# Substitutions in a minibinder against a DUF6894 protein

The target is a DUF6894 domain-containing protein from Mesorhizobium, possibly a single domain of it.

Target sequence: MQRFYFDVYDSDGPETDTEGQLLETPERARTEALRILHDIAHDEMPDVNLVTITVKIRTDGDRQIFEASLTLTSDWSR

Starting binder sequence: SKKKRSYKLPVEDFDYEDGPISLLEVYLRINNNKEIFEKIKKLLKEVKENSEEMKNAKIEFEEKDNSYIIRAKLTSEVVLEILKILLGN

Backbone model:
């Protein structure tokens, strides 16, 4: 078990994870980060003008081990 | 912090205004996860081969160091399939 911190960056600005989650492996942490990215993107797609979401994984000592970003743009609101 | 939003099927009804774009411009970057990138690449190649709507879609893949990038114009339905791959299905 190792503690991983999931920081989320979206249109509301950064949201730093101060609690973290105990997970068995870095692979499990990466799976969780991609699930977080999915959930936020899926929730925001109905109103898409511009959606930018980044999820980062940190370990103890503030070391980043993973990052994923998704940007969706609709030309709908031009 | 942002809470969940209620949502509907995205963008399908947006295509009927003067000069609307029926496709979402998508930029996806994933560091250090080639396996997810390859699954998405396989999905998009199959979509392009098997869909009348998407057969002429511009789809670009880039690998740069440990960064895997997809740039494409995709229907909302295809974007939802990409999101399912992110779930690990």
């Amino acid at each position: 078990m190792q503690r991983f911190y999931f920081d989320v960056y979206d249109s509301d600005g950064p949201e730093t994870d101060t609690e973290g989650q105990l997970l068995e492996t870095p692979e499990r942490a990466r799976t969780e980060a991609l699930r977080i990215l999915h959930d936020i993107a899926h929730d925001e797609m109905p109103d898409v003008n511009l959606v930018t979401i980044t999820v980062k994984i940190r370990t103890d000592g503030d070391r980043q081990i993973f990052e994923a970003s998704l940007t969706l743009t609709s030309d709908w609101s031009r | 912090s942002k809470k969940k939003r209620s949502y509907k099927l995205p963008v399908e009804d947006f295509d009927y205004e003067d000069g609307p774009i029926s496709l979402l411009e998508v930029y996806l970057r994933i560091n250090n996860n080639k396996e997810i990138f390859e699954k998405i690449k396989k999905l998009l190649k199959e979509v392009k081969e098997n869909s009348e709507e998407m057969k002429n879609a511009k789809i670009e893949f880039e690998e740069k160091d440990n960064s895997y990038i997809i740039r494409a114009k995709l229907t909302s339905e295809v974007v939802l399939e990409i999101l399912k791959i992110l779930l690990g299905n």

All structures and binding changes described here are computational predictions, not experimental observations.

1. How does P20K, in a loop of the binder, compare with the starting design, which is the first baseline? Result: Predicted binding is greatly reduced. P20 makes no consistent contact with the target, yet the mutant cannot be placed reliably. The contacts do not explain this, though the rigid proline may help shape the loop. P20 stays.

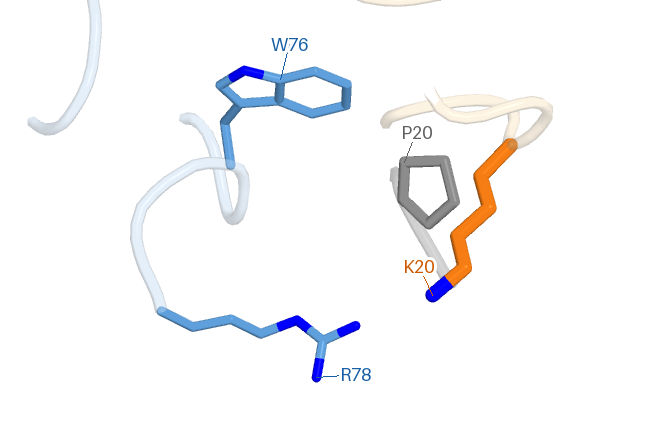
P20K overlaid on the baseline pose near target W76 and R78, with the old side chain gray, the new one orange and target residues blue. Throughout, dashed lines are the polar contacts of just the one model drawn; the description keeps to bonds found in a majority of the models.

2. What happens when F14N, in the binder's first helix, is combined with P20F? Result: The mutant ranks far worse and is discarded. Binder F14 only grazes target P46 in the baseline, and no dependable binding mode emerges after the substitutions. Losing the proline may again matter, but its effect cannot be separated from that of a polar residue at position 14.

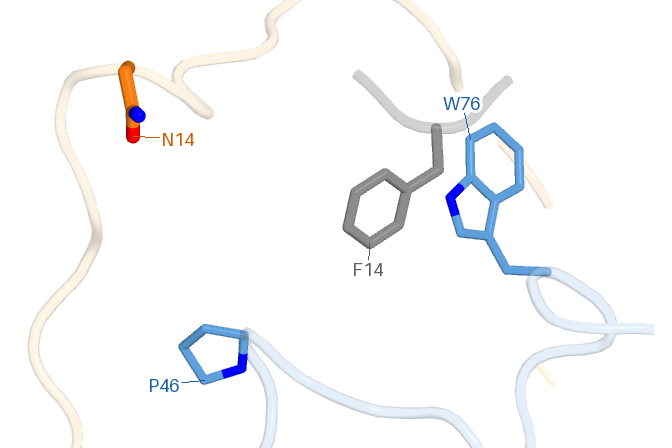
F14N overlaid on the baseline pose, with target P46 and W76.

3. What does F14W, a larger aromatic residue in that helix, do on its own? Result: It is predicted to be strongly deleterious. In place of a complex in which F14 brushes target P46, there is no well-defined arrangement at all. So faint a contact hardly explains the loss, and the starting design remains the baseline.

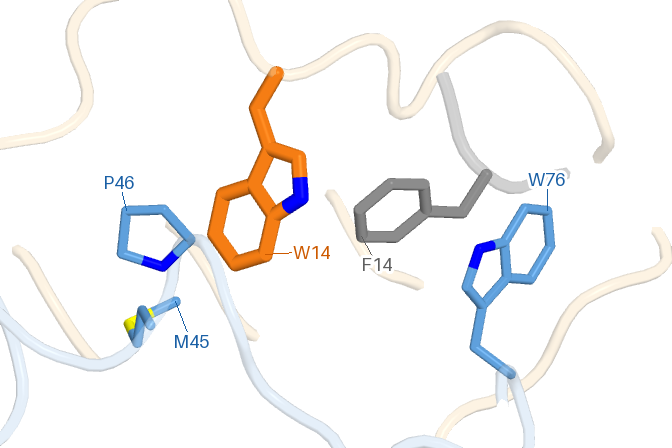
F14W overlaid on the baseline pose, with target M45, P46 and W76.

4. How does N31S, in the binder's first strand, affect the design? Result: Predicted binding is improved, and the mutant becomes the baseline. N31 pairs its backbone with that of target E67 and rests against the same residue. S31 keeps the pairing and exchanges the packing for another hydrogen bond to the E67 backbone. A short hydroxyl side chain may suit this spot by securing the paired strands, even though binder I36 loses its packing against target L34.

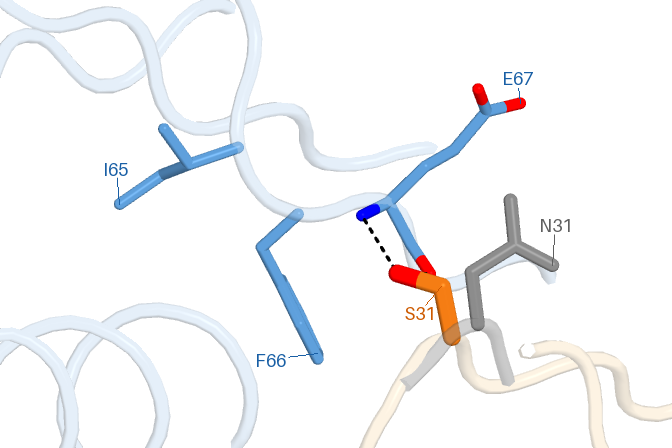
N31S beside target I65, F66 and E67.

5. What is the combined effect of K3F, near the binder's N terminus, and L24W, E25T and Y27D in its first strand? Result: The modelled interface improves, and all four are carried forward. Whereas L24 lies against target S74, W24 spreads across target M45, L72, T73 and S74. T25 and D27 preserve the backbone hydrogen bonds to target T73 and T71, respectively, and position 3 has no regular partner before or after. Binder P20 also comes to rest on target W76. The broad indole ring is a plausible source of the gain, but it is not tested alone.

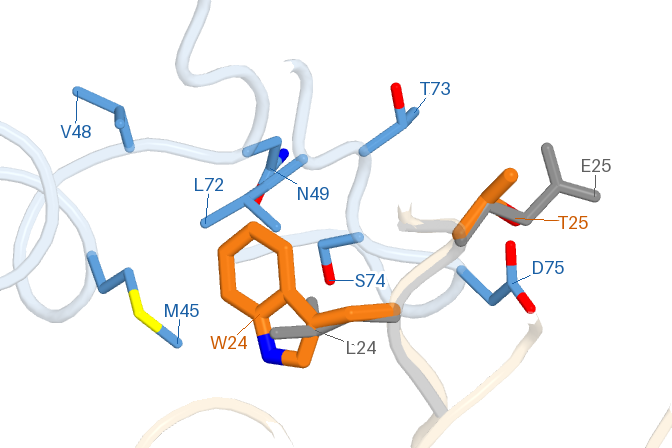
L24W and E25T with target M45, V48, N49 and L72 through D75.

6. How does the design respond to L23K and S31L, both in the first strand? Result: It underperforms in silico, so neither is kept. K23 retains the backbone pairing of L23 with target D75. L31 still pairs with target E67, but trades the extra hydrogen bond of serine for packing, much like the original asparagine. Binder P20 also loses its hold on target W76. This fits a preference for serine at position 31, although L23K may contribute.

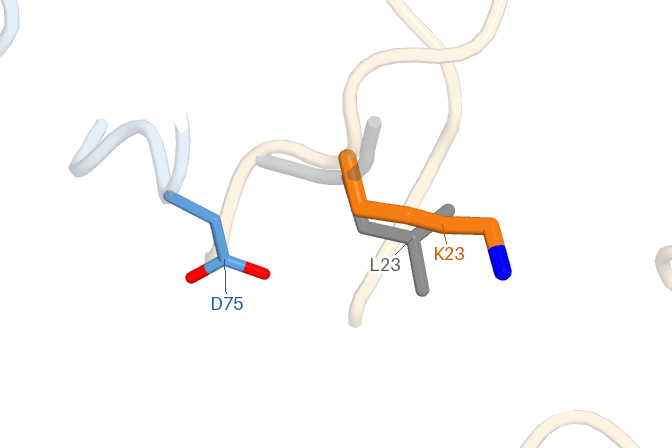
L23K next to target D75.

7. What follows from K84M in the binder's third helix? Result: Predicted binding is essentially unchanged. Lysine and methionine both only skim target H38, which suggests that the position is too peripheral for removal of its charge to matter. The baseline keeps K84.

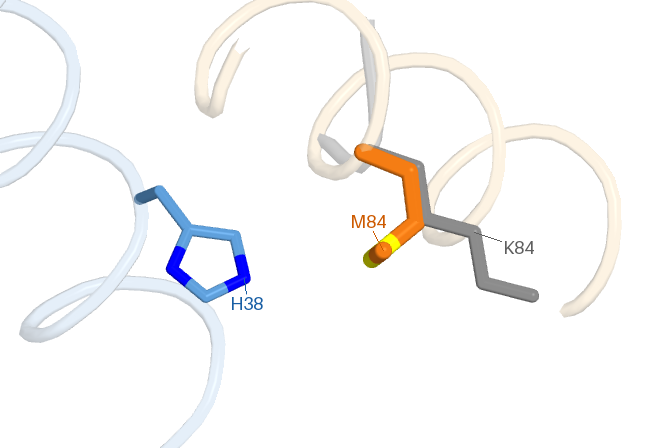
K84M next to target H38.

8. Where does a mutant with W24G in the first strand and K73R in the third strand rank? Result: It ranks far worse and is dropped. Glycine gives up the packing of W24 against target M45, L72, T73 and S74, leaving only slight contact with T73 and D75. Binder L23 stops pairing with target D75, and binder P20 no longer rests on target W76. R73 turns a marginal contact with target D75 into a salt bridge, but this apparently cannot offset the missing ring and a more flexible strand.

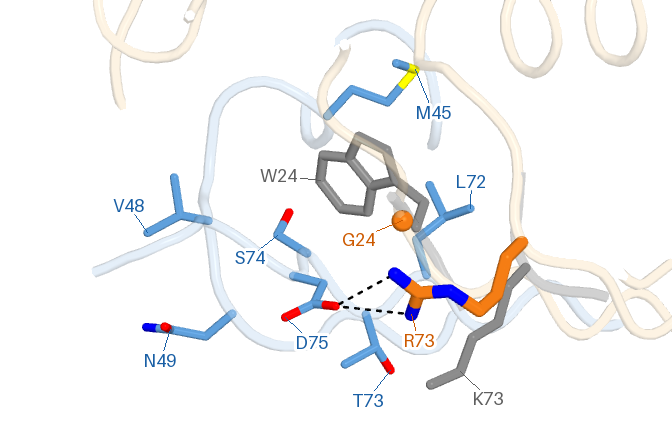
W24G and K73R with target M45, V48, N49 and L72 through D75.

9. What do R5I in the N-terminal loop, F14K in the first helix, and T25E and R29S in the first strand do together? Result: The modelled interface deteriorates sharply, and the baseline stands. The binder shifts, and positions 25 and 29 lose their backbone hydrogen bonds to target T73 and S69. I5 newly grazes target S69 and L70, while position 14 remains unengaged. Binder P20, L23 and L83 lose their interactions with target W76, D75 and A41, respectively. Disrupted strand pairing probably matters, but no single substitution can be blamed.

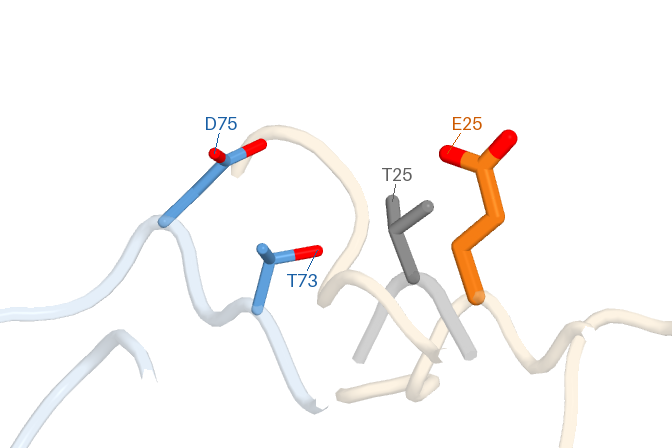
T25E with target T73 and D75.

10. How does the binder fare with L23F in the first strand, I36L in the second helix, and V79A and L86F in the third? Result: Predicted binding falls steeply, and the set is rejected. In the baseline, L23 pairs with target D75, V79 sits against target M45 and L72, and L86 meets target L34, which I36 lightly touches. The mutant has no reliable placement. All four positions stay hydrophobic, so altered size and shape may be what spoils the fit.

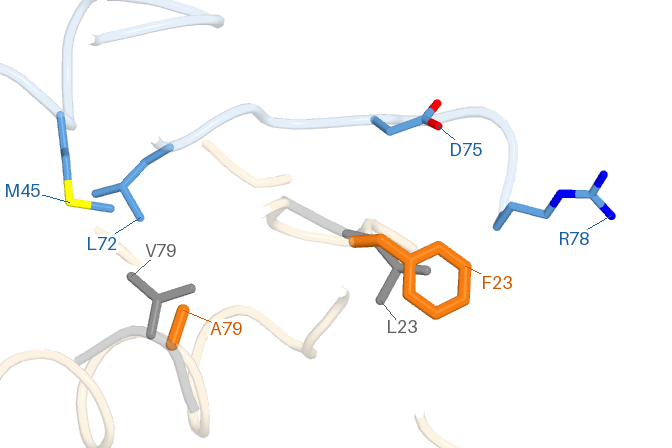
L23F and V79A with target M45, L72, D75 and R78.

11. What is the effect of K2H and Y7L in the binder's N-terminal loop? Result: The pair is predicted to be neutral and is not adopted. Neither position engages the target consistently in the baseline or the mutant, so there seems to be little for these substitutions to gain or lose.

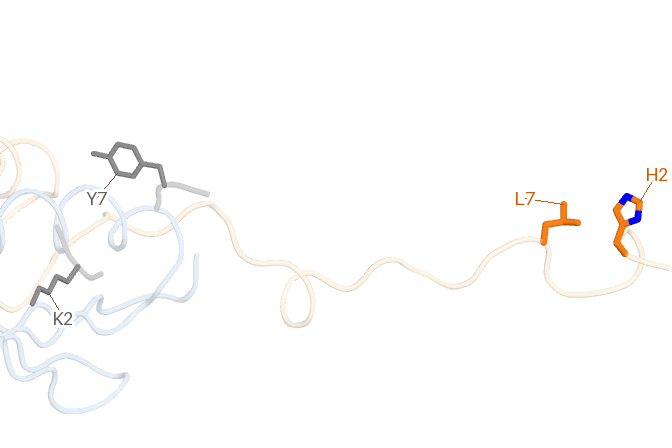
K2H and Y7L, with the baseline binder overlaid on the mutant pose and no target residue near enough to draw.

12. How does R29K, which keeps a positive charge in the first strand, compare? Result: It ranks about the same, and R29 stays. Either residue forms a main-chain hydrogen bond with target S69. That bond does not involve the side chain, which may explain why a similar residue is tolerated.

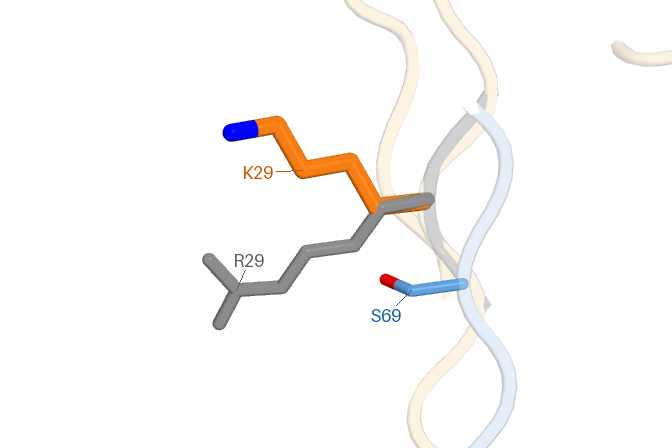
R29K next to target S69.

13. What comes of pairing Y7W in the N-terminal loop with L83D in the third helix? Result: The mutant underperforms badly in silico and is set aside. Y7 has no regular partner in the baseline, whereas L83 nestles against H38, A41 and H42 on a target helix. No trustworthy complex is predicted for the mutant. Burying a short, charged aspartate in place of leucine is the likelier cause, though Y7W cannot be excluded.

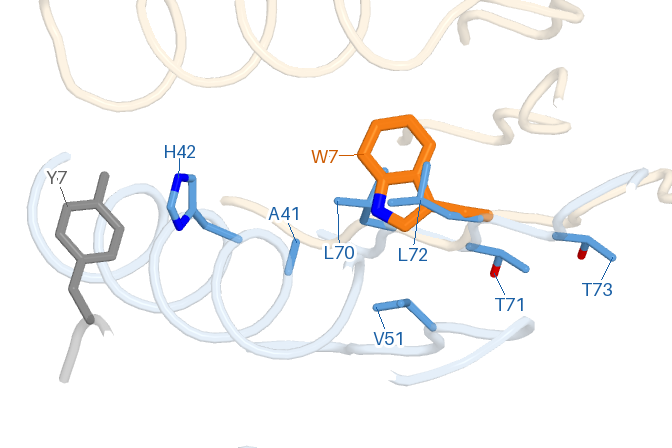
Y7W overlaid on the baseline pose, with target A41, H42, V51 and L70 through T73.

14. What does F14W do in the present baseline when accompanied by the loop substitution Y7I? Result: Predicted binding is about unchanged, and neither is retained. Position 7 remains without a stable contact. W14 reaches target W76, where F14 has no lasting contact, but this brings no net benefit. The contrast with mutant 3 suggests that the effect of F14W depends on the surrounding sequence.

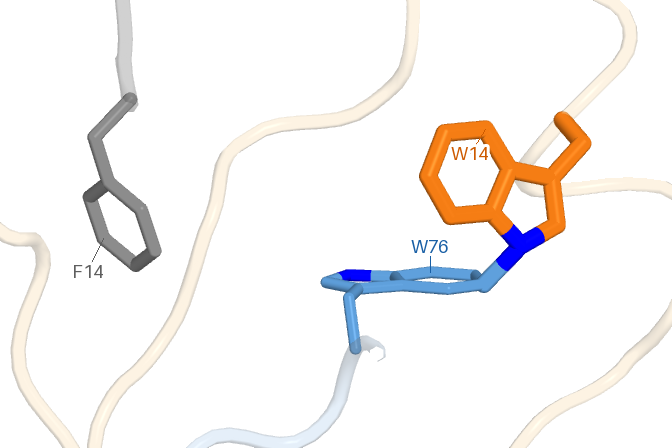
F14W near target W76, with the baseline binder overlaid on the mutant pose.

15. How do S76G and L86V, both in the third helix, affect the design? Result: They are predicted to be deleterious together, and the baseline holds. Position 76 still brushes target M45, and V86 meets target L34 as leucine does. Elsewhere, binder L83 loses its packing with target A41 and H42, as does binder P20 with target W76. New packing of binder S31 against target E67, and of binder I36 against target R30 and F66, does not compensate. Glycine and valine favor helices less than the residues they replace, so the helix may sit less well.

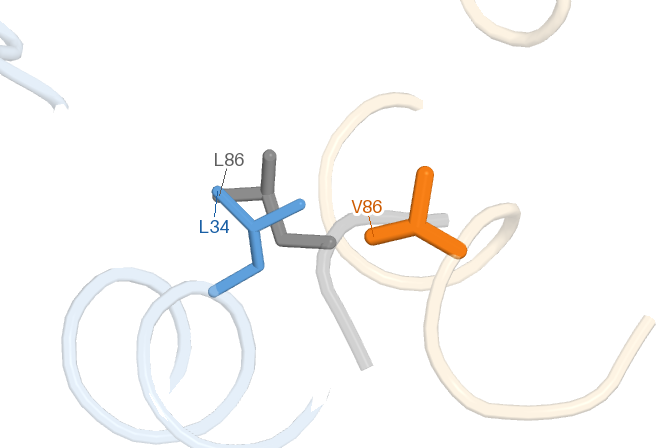
L86V near target L34, with the baseline binder overlaid on the mutant pose.

16. What happens with F3M, R5W and Y7L in the N-terminal loop, plus D27H in the first strand? Result: This combination ranks far worse and is not kept. Of these positions, only 27 has a steady contact in the baseline, a backbone hydrogen bond to target T71. The mutant's position on the target is uncertain, and the contacts do not reveal why.

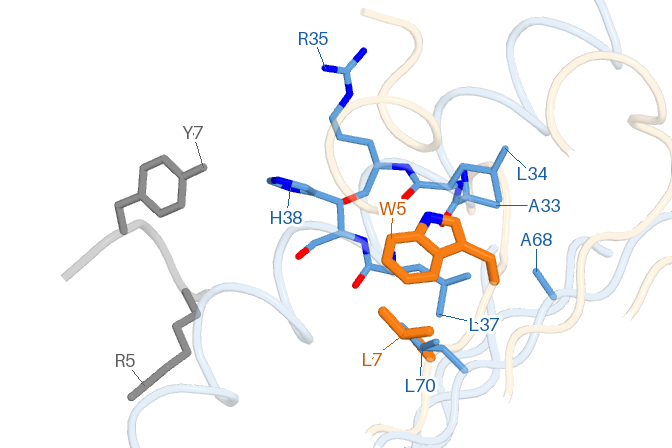
R5W and Y7L overlaid on the baseline pose, with target residues including L34, L37, H38 and L70.

17. What does L83M, an exchange of hydrophobic residues in the third helix, do alone? Result: Predicted binding is greatly reduced, so L83 stays. Methionine keeps the packing of leucine against target H38 and A41, but not H42. The binder moves, and its L86 and P20 lose their packing with target L34 and W76. Hydrophobicity alone seems insufficient here: branched leucine probably seats the helix better than the longer, more flexible methionine.

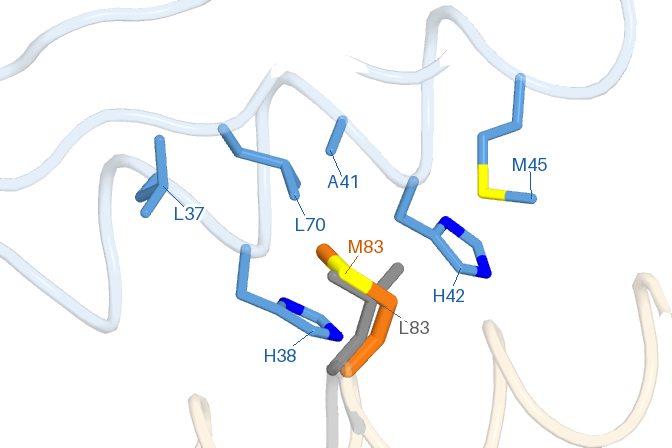
L83M among target L37, H38, A41, H42, M45 and L70.

18. How does the design respond to the loop substitutions V11H and N32Q? Result: The mutant outperforms the baseline in silico and replaces it. Position 11 has no consistent target contact in either form. N32, just past the first strand, only grazes target R30, whereas Q32 lies against it and hydrogen-bonds to the backbone of target I65. Binder I30 also gains packing with target L34. The extra methylene of glutamine plausibly supplies the necessary reach, although V11H may contribute indirectly.

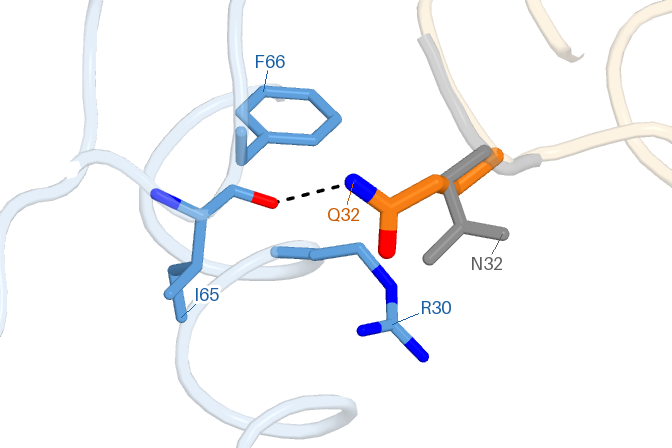
N32Q with target R30, I65 and F66.

19. What is the effect of F3A in the N-terminal loop, L23M and L28V in the first strand, and K73L in the third strand? Result: The modelled interface deteriorates severely, and none is kept. M23 loses the backbone pairing with target D75, and L73 cannot form the salt bridge that K73 makes with D75 in this baseline. V28 only skims target L70, against which L28 packs, while position 3 stays unengaged. The binder shifts, and its I30, Q32 and L83 lose interactions with target L34, I65 and H42, respectively. Several weakened anchors may act together, and their shares cannot be separated.

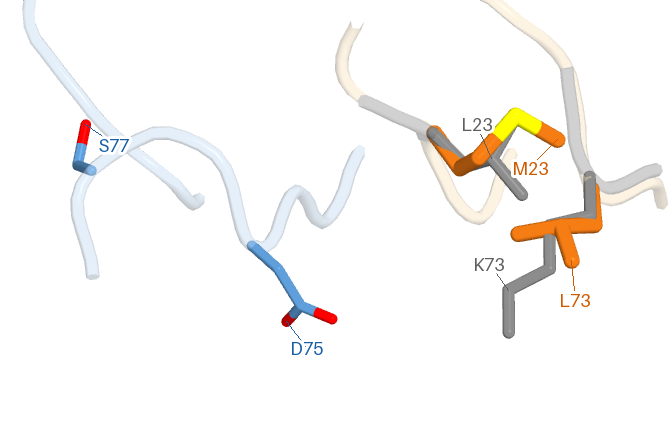
L23M and K73L with target D75 and S77.

The best design overall is mutant 18, which carries K3F, V11H, L24W, E25T, Y27D, N31S and N32Q. It ranks far better than the starting design, and its interface is predicted with confidence.

Final binder sequence: SKFKRSYKLPHEDFDYEDGPISLWTVDLRISQNKEIFEKIKKLLKEVKENSEEMKNAKIEFEEKDNSYIIRAKLTSEVVLEILKILLGN

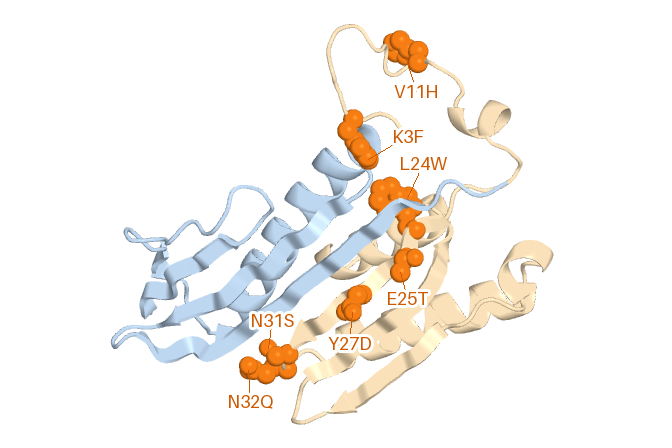
The final complex, with the target pale blue, the binder pale orange and side chains that differ from the start as orange spheres.

The predictions favor a binder that pairs a strand with the target's strand and lays a helix against the target's helix. Binder positions 23, 25, 27, 29 and 31 form backbone hydrogen bonds with target D75, T73, T71, S69 and E67, respectively. Between them, hydrophobic side chains do the packing: a broad W24 across target M45, N49 and L72 through S74, V26 on target L72, L28 on target L70, and I30 on target L34 and F66.

At one end of this strand, the favored residues are polar ones that can bond to the target backbone, a small serine at 31 and a longer glutamine at 32. Near the other end, positively charged binder K73 meets target D75, while binder F14 and P20 rest on target W76 and R78. The helix presents aliphatic side chains: V79 to target M45 and L72, L83 to target H38, A41 and H42, L86 to target L34 and L37, and L87 to target R35 and H38.

The clearest things to avoid are P20K and L83M, each predicted to be strongly deleterious alone. Combined substitutions also argue, less directly, against glycine at 24, leucine at 31, a charge at 83, resizing the helix's packing residues, and changes that loosen the strand pairing. An added contact is not enough in itself, since the predictions favor it only when the existing strand and helix anchors stay in place.